The target is thiamine-phosphate pyrophosphorylase from Campylobacterota, possibly a single domain of it: MQKYLITSREFYTDTPAIFRNILHEQFARHRPTYALYRDKSNPNYDIQAAHFVEVCNQFETIKSFIHRDAELAKKLEATGVHLTSTQFDEITIAKELGLEVIISTHTHDEVIKAKKLGADAVTYSPVFASPGKGEPKGIKDLKDILNKCEIKVFALGGIVDSEQVKAIEETEAYGFASIRYFY

The starting binder is a 123-residue nanobody: QVQLVESGGGLVQAGGSLRLSCAASGFSVSRADSGWYRQAPGKEREFVAAILSKGNRTYYADSVKGRFTISRDNAKNTVYLQMNSLKPEDTAVYYCAVYLSSSGGGYSSQTYWGQGTQVTVSS

Computed backbone of the complex, before any changes:
């Protein structure tokens, strides 16, 4: 099962030197195969994203993804872009730039739509309870969409411990994504 | 006039403990991300631990996790590294570093280093 490590300012800071040190140690310890730079409010997003990609490149097995910004992902030579659930119309454009495309989804219909539009993978959230995220989907609902739609699915939302990761692994999901699990 | 003064190093037997202190002046440690680094003879300086200004989150190199604890005392304006279960491979000069931003975040941070304190772990 693939591990998708998501950054946040809260856990990785916006201080470049510390960010790079933390990220490198988390990559060495957890050995994710996917990583996402995500810092919605960073006024220096582009420059911090460059630090993120440079650290990813020190690990040959890590695919680097930039949140929301396909042009930046292309400029930095990241593996791909991770689009939000409001960017379905940007999937085709991002693919034309030569990027792998992951998109956030919250319903079965969105997962099916992402596949039809050519996304390489989706995140499906929230699988477990997360503050401010509404009702969790649960493992049964995750199994249901995995049976309905053949696309790489990362389970996301409220994943903080090994029991939750084991439960996801038993669904045969492609992987899981988290901020806090890797802390 | 930012200054960092490390102390607490010394000679200790394997399995022992030391507590390093990094006393800061000229700024508040509550506003800075802080880290400890070490450099053994003939090796590159390596990351040991960090403590973030926001949320007091801590991070450790895998080689020290579970044995070392970084902490911050805002009232004393000091960052600490508690080192337990010391091993000969922990022998190094330990450096405190702080990162101060000129633009309200860590992006354009200016790095300040202490002079270092020697830790020697004998078998």
């Amino acid at each position: 099962m693939q591990k998708y490590l998501i950054t946040s300012r809260e856990f990785y800071t916006d201080t470049p030197a510390i960010f790079r040190n933390i990220l490198h140690e988390q990559f060495a310890r957890h050995r994710p195969t996917y990583a996402l730079y995500r810092d919605k409010s960073n006024p220096n997003y582009d420059i911090q994203a460059a630090h993120f990609v440079e650290v990813c490149n020190q690990f040959e097995t890590i695919k680097s993804f930039i949140h929301r910004d396909a042009e930046l992902a292309k400029k930095l030579e990241a593996t791909g872009v991770h689009l939000t659930s409001t960017q379905f119309d940007e999937i085709t454009i991002a693919k034309e730039l030569g990027l792998e495309v992951i998109i956030s989804t919250h319903t079965h219909d969105e997962v099916i739509k992402a596949k039809k539009l050519g996304a390489d993978a989706v995140t499906y959230s929230p699988v477990f309870a997360s503050p401010g995220k509404g009702e969790p989907k649960g493992i049964k609902d995750l199994k249901d969409i995995l049976n309905k739609c053949e696309i790489k699915v990362f389970a996301l939302g409220g994943i903080v411990d090994s029991e939750q990761v084991k439960a996801i692994e038993e669904t045969e999901a492609y992987g899981f994504a988290s901020i806090r699990y890797f802390y | 006039q930012v200054q960092l003064v490390e102390s607490g190093g010394g000679l200790v037997q394997a399995g022992g403990s030391l507590r390093l202190s990094c006393a800061a002046s000229g700024f508040s440690v509550s506003r800075a991300d802080s880290g400890w680094y070490r450099q053994a003879p003939g090796k590159e300086r390596e990351f040991v631990a960090a403590i973030l200004s926001k949320g007091n989150r801590t991070y450790y190199a895998d080689s020290v996790k579970g044995r070392f604890t970084i902490s911050r005392d805002n009232a004393k304006n000091t960052v600490y590294l508690q080192m337990n279960s010391l091993k000969p491979e922990d022998t190094a000069v330990y450096y405190c570093a702080v990162y101060l931003s000129s633009s309200g975040g860590g992006y354009s941070s200016q790095t300040y280093w202490g002079q270092g304190t020697q830790v020697t772990v004998s078998s």

Numbering is sequential along each chain, with no antibody scheme applied. The site on the target is mostly helical, running from Glu10 to Arg29 through a loop at Thr13 to Thr15, with Asn44, Ile47 and Tyr183 alongside. The nanobody meets it with all three CDRs and part of its framework. Every structure and effect here comes from computation, not from an assay.

## Variant 1: D33S/Y59I/G105I

In the binder, CDR1 Asp33 hydrogen-bonds to target Thr13 and Thr15, and CDR3 Gly105 grazes target Asp14. CDR2 Tyr59 hydrogen-bonds to the target's Phe11 backbone and rests against Phe11, Ile22 and Tyr183.

Predicted affinity is much lower, and no reliable pose emerges. Losing the hydrogen bonds of Asp33 and Tyr59 could explain this, but the mutations cannot be separated.

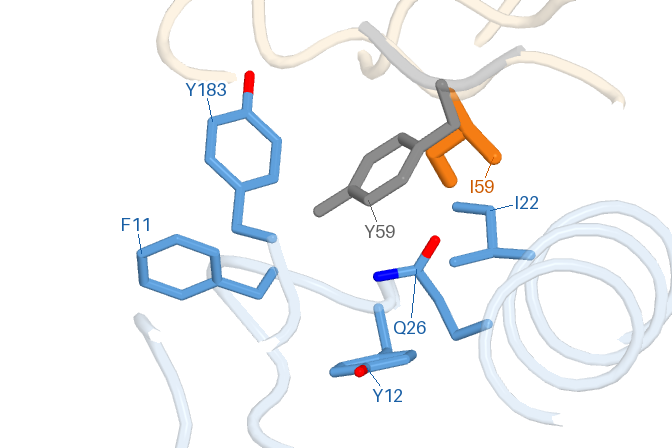
Y59I overlaid on the earlier pose near target Phe11, Ile22 and Tyr183, with the old side chain gray, the new one orange and target residues blue. Each close-up shows one of several predicted models, with close polar atoms joined by dashes; the text goes by what most predictions agree on, which may be fewer bonds.

## Variant 2: T58I/G105L/Y107K

The backbone of binder Thr58, in CDR2, hydrogen-bonds to target Tyr183. In CDR3, Gly105 skims target Asp14 and Tyr107 lies against target Asn44 and Ile47.

The set is predicted to be strongly deleterious, with the binder's placement uncertain. Lysine may replace the ring poorly, or leucine may restrict a loop that needs glycine's flexibility.

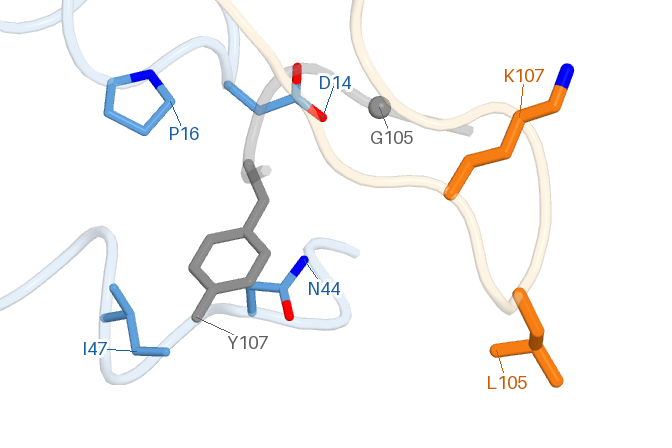
Y107K and G105L on the earlier pose, near target Asp14, Pro16, Asn44 and Ile47.

## Variant 3: S34L/L52R/G105V

Binder Ser34, in CDR1, only brushes target Ile18, as Gly105 does Asp14. CDR2 Leu52 sits against target Thr13.

This is a large predicted loss, without a dependable pose. A long, charged arginine may not fit Leu52's space. Every variant so far also replaces Gly105, which makes that position suspect too.

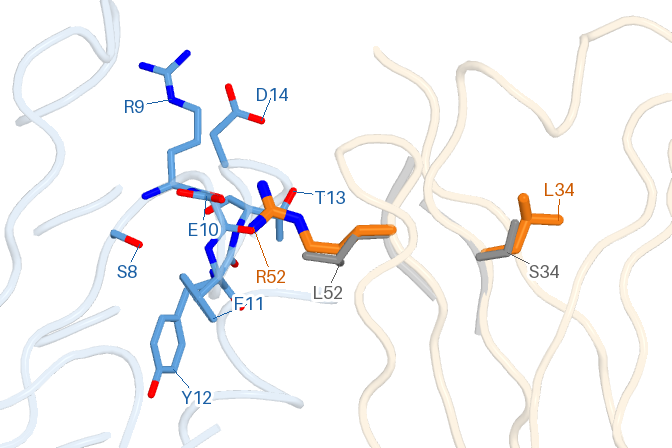
L52R and S34L on the earlier pose, beside target Ser8 through Asp14.

## Variant 4: S34I/Y59W/S109W

Binder Ser34 and CDR3 Ser109 make only glancing contact with target Ile18 and Thr15, respectively. Tyr59 lies among target Phe11, Ile22 and Tyr183.

The variant outperforms the start in silico and becomes the working design. Trp109 covers target Thr15 and Pro16, and binder Asp33 now packs against Thr15. Trp59 keeps the backbone hydrogen bond and also reaches target Tyr12 and Gln26, while Ile34 makes no lasting target contact. Added aromatic packing is a plausible cause, though no single mutation can take the credit.

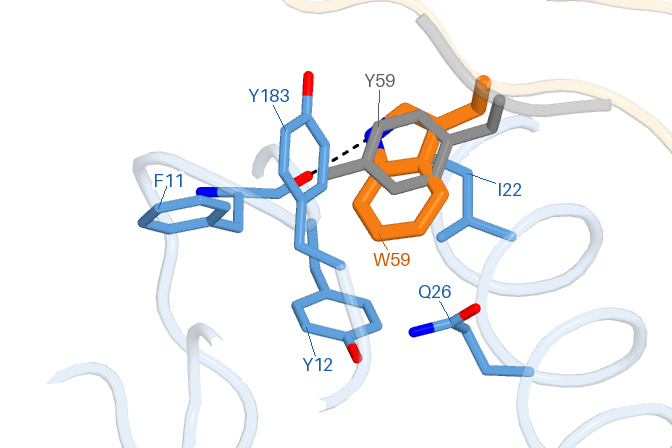
Y59W among target Phe11, Tyr12, Ile22, Gln26 and Tyr183.

## Variant 5: L52V

Binder Leu52, which touches target Thr13, is shortened to valine.

Predicted affinity decreases sharply, and the pose is no longer well defined. Hydrophobicity alone is apparently not enough: valine branches closer to the backbone and may fall short of the target.

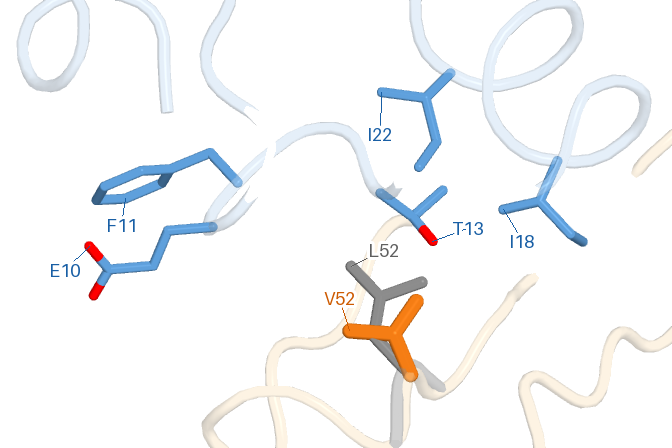
L52V on the earlier pose, near target Phe11, Thr13, Ile18 and Ile22.

## Variant 6: W59L/Y99W/Y107I

Binder Trp59 occupies the patch around target Phe11 and Ile22. In CDR3, Tyr99 contacts target Thr15, Ala17 and Ile18, and Tyr107 contacts Asn44.

The variant underperforms badly in silico and yields no trustworthy complex. Leucine cannot donate a side-chain hydrogen bond to the Phe11 backbone, and tryptophan may crowd position 99. Any of the mutations could be responsible.

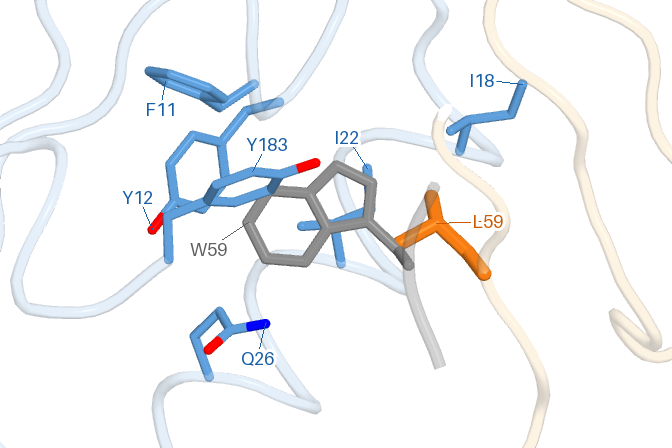
W59L with target Phe11, Tyr12, Ile22, Gln26 and Tyr183.

## Variant 7: G35S/R57D/Y107W

Binder Gly35, in CDR1, grazes target Ile18, and Tyr107 touches Asn44. CDR2 Arg57 forms a salt bridge and a backbone hydrogen bond with target Glu10, and lies along Phe11 and Tyr183.

A large predicted loss follows, with no settled pose. Aspartate would turn attraction to Glu10 into repulsion, a likely cause, although it is not tested alone.

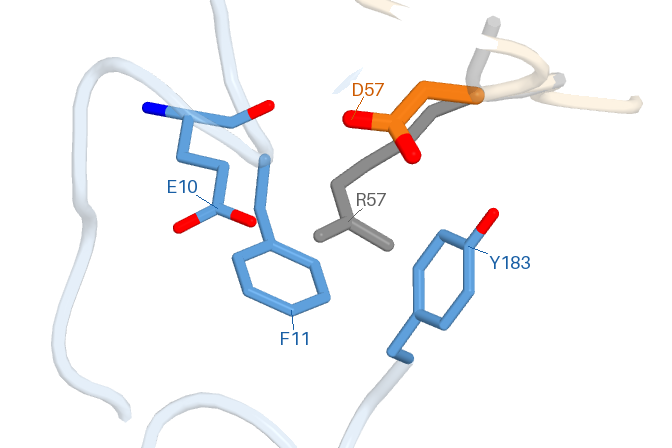
R57D on the earlier pose, beside target Glu10, Phe11 and Tyr183.

## Variant 8: W59Y/Y107G/W109D

Binder Trp59, at target Phe11, returns to tyrosine. Tyr107 rests on target Asn44, and Trp109 on Thr15 and Pro16.

Together these are predicted to be highly deleterious, and the binding mode is unresolved. Stripping both rings from CDR3 may cost too much packing, and aspartate would put a negative charge near target Asp14.

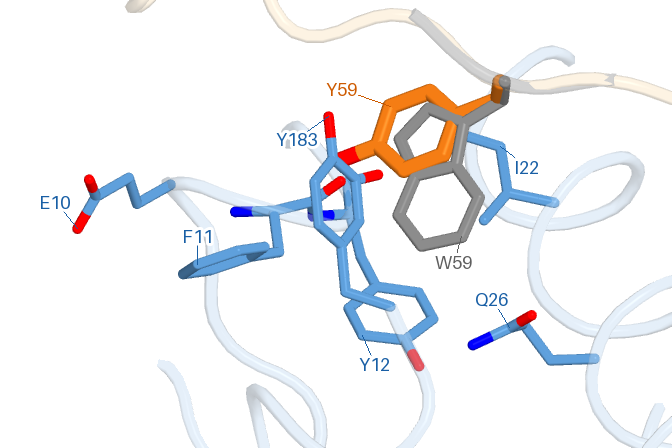
W59Y on the earlier pose, near target Phe11, Ile22, Gln26 and Tyr183.

## Variant 9: W109H

Binder Trp109, spanning target Thr15 and Pro16, becomes histidine.

Predicted affinity is lower. His109 still meets Pro16 but loses Thr15, suggesting that this spot rewards a ring broad enough to cover both.

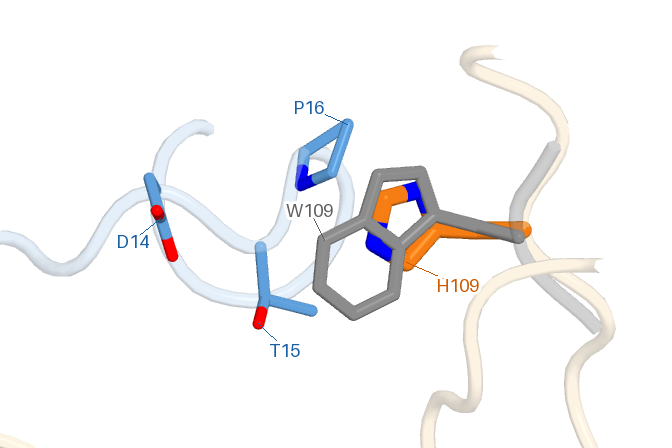
W109H beside target Asp14, Thr15 and Pro16.

## Variant 10: D33N

Binder Asp33 hydrogen-bonds to target Thr13 and Thr15. Asparagine has nearly the same shape but no charge.

The mutation brings a steep predicted loss and an unreliable pose. The threonines probably need a carboxylate, whose oxygens both accept hydrogen bonds, whereas an amide replaces one acceptor with a donor.

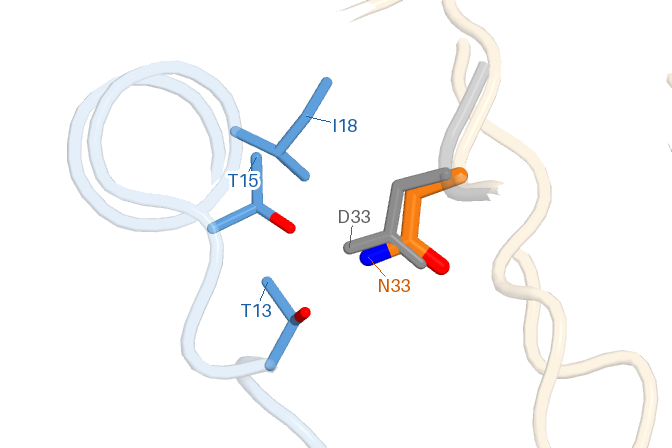
D33N on the earlier pose, with target Thr13, Thr15 and Ile18.

## Variant 11: K54I/W59Y/W109D

Binder Lys54, in CDR2, has no persistent target contact. Trp59 sits at target Phe11, and Trp109 at Thr15 and Pro16.

Predicted affinity decreases greatly, with no convincing pose. Tyr107 is intact this time, so suspicion falls on the pair shared with variant 8, W59Y/W109D, though K54I is not excluded.

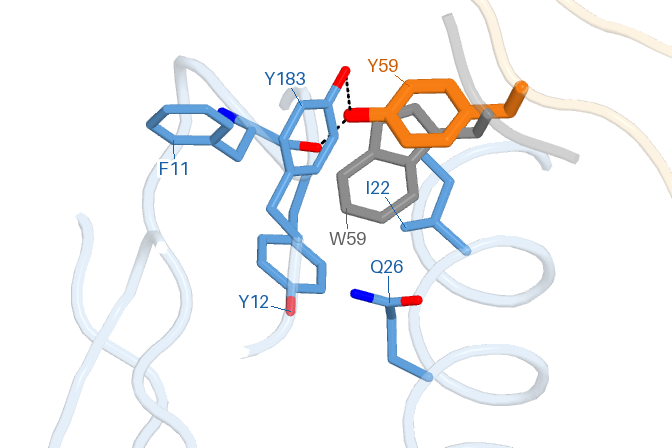
W59Y with target Phe11, Tyr12, Ile22, Gln26 and Tyr183.

## Variant 12: D33Y

Tyrosine replaces binder Asp33, the partner of target Thr13 and Thr15.

This is predicted to be strongly deleterious, leaving the placement in doubt. Like serine and asparagine, tyrosine lacks the carboxylate, and its bulk may also crowd the target loop.

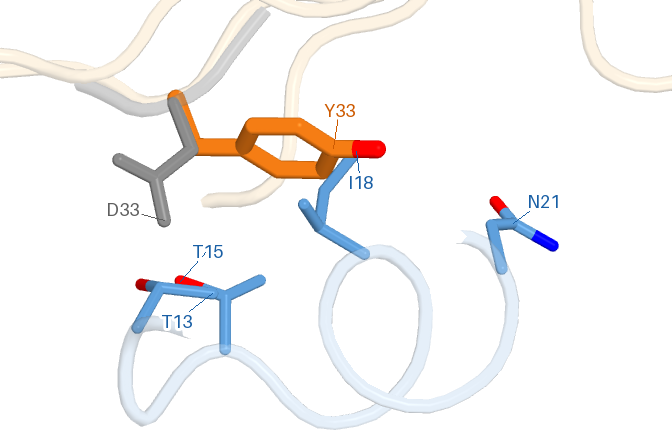
D33Y on the earlier pose, near target Thr13, Thr15, Ile18 and Asn21.

## Variant 13: Y99I

Binder Tyr99, lying across target Thr15, Ala17 and Ile18, becomes isoleucine.

The variant underperforms by a wide margin in silico and has no firm pose. A short, branched side chain probably cannot cover the start of this helix as tyrosine does.

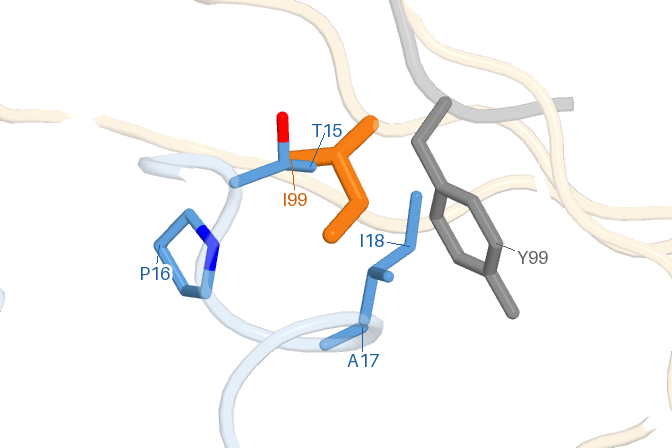
Y99I beside target Thr15, Pro16, Ala17 and Ile18.

## Variant 14: D33Y/L52V/W109L

Binder Asp33, Leu52 and Trp109 all contact the target stretch from Thr13 to Pro16.

Predicted affinity is far lower, again without a credible pose. D33Y and L52V each cause a large predicted loss alone, so little can be learned about Leu109.

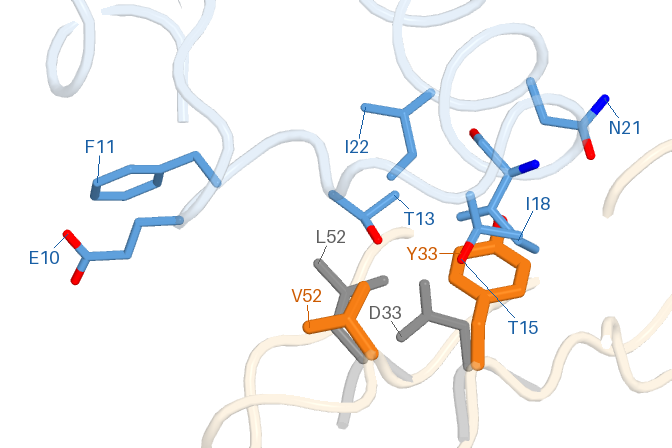
D33Y and L52V on the earlier pose, near target Thr13, Thr15, Ile18 and Ile22.

## Variant 15: W59Y

Only binder Trp59 changes. It hydrogen-bonds to the target's Phe11 backbone and touches Phe11, Tyr12, Ile22, Gln26 and Tyr183.

The reversion is a predicted gain and becomes the working design. Tyr59 keeps the hydrogen bond and the contacts with Ile22, Gln26 and Tyr183, but gives up packing against Phe11 and Tyr12. Binder Leu52 now reaches target Ile22, so the smaller ring may let CDR2 seat better, though the contacts alone do not settle this. In hindsight, the gain in variant 4 probably comes from S109W, S34I or both, and W109D is the likelier shared liability in variants 8 and 11.

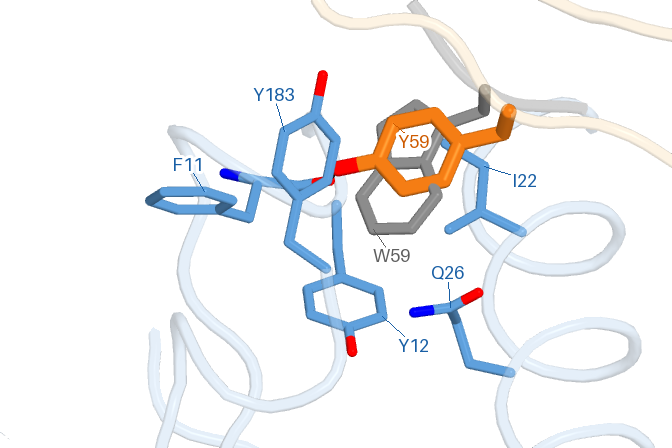
W59Y among target Phe11, Tyr12, Ile22, Gln26 and Tyr183.

## The final design

Variant 15 is the best overall. It carries S34I/S109W relative to the start, with much higher predicted affinity and a confidently modelled interface: QVQLVESGGGLVQAGGSLRLSCAASGFSVSRADIGWYRQAPGKEREFVAAILSKGNRTYYADSVKGRFTISRDNAKNTVYLQMNSLKPEDTAVYYCAVYLSSSGGGYSWQTYWGQGTQVTVSS

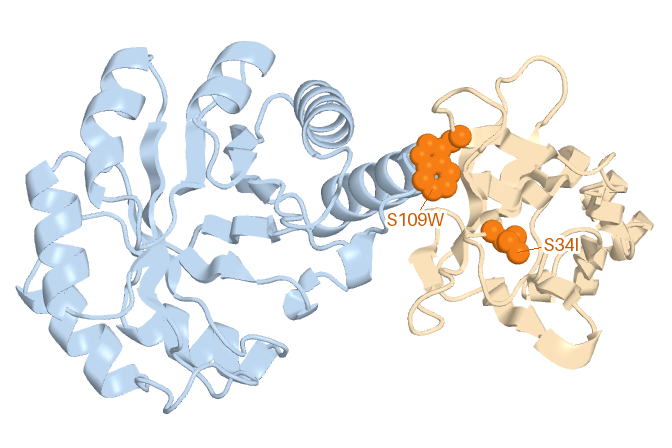
The final complex, with the target pale blue, the binder pale orange and side chains that differ from the start as orange spheres.

## What this target wants

The predictions favor close complementarity to the target's Thr13 to Ile18 stretch. That means a carboxylate at binder position 33 for the threonines, leucine's reach at 52, tyrosine at 99 and a broad tryptophan ring at 109 over Thr15 and Pro16. At 59, tyrosine is preferred to tryptophan, though both hydrogen-bond to the target's Phe11 backbone.

The modelled interface also pairs binder Arg57 with target Glu10 and binder Asp62 with target Arg29, while framework Tyr37 and Phe47 meet target Asn21. None of these is tested alone, nor is binder Ile34, whose role remains unexplained.

The predictions argue against neutralizing binder Asp33 or shrinking the side chains at 52, 99 and 109. With less certainty, because the evidence comes from combined mutations, they also disfavor acids at 57 or 109, aliphatic residues at 59, and replacing Gly105 or Tyr107.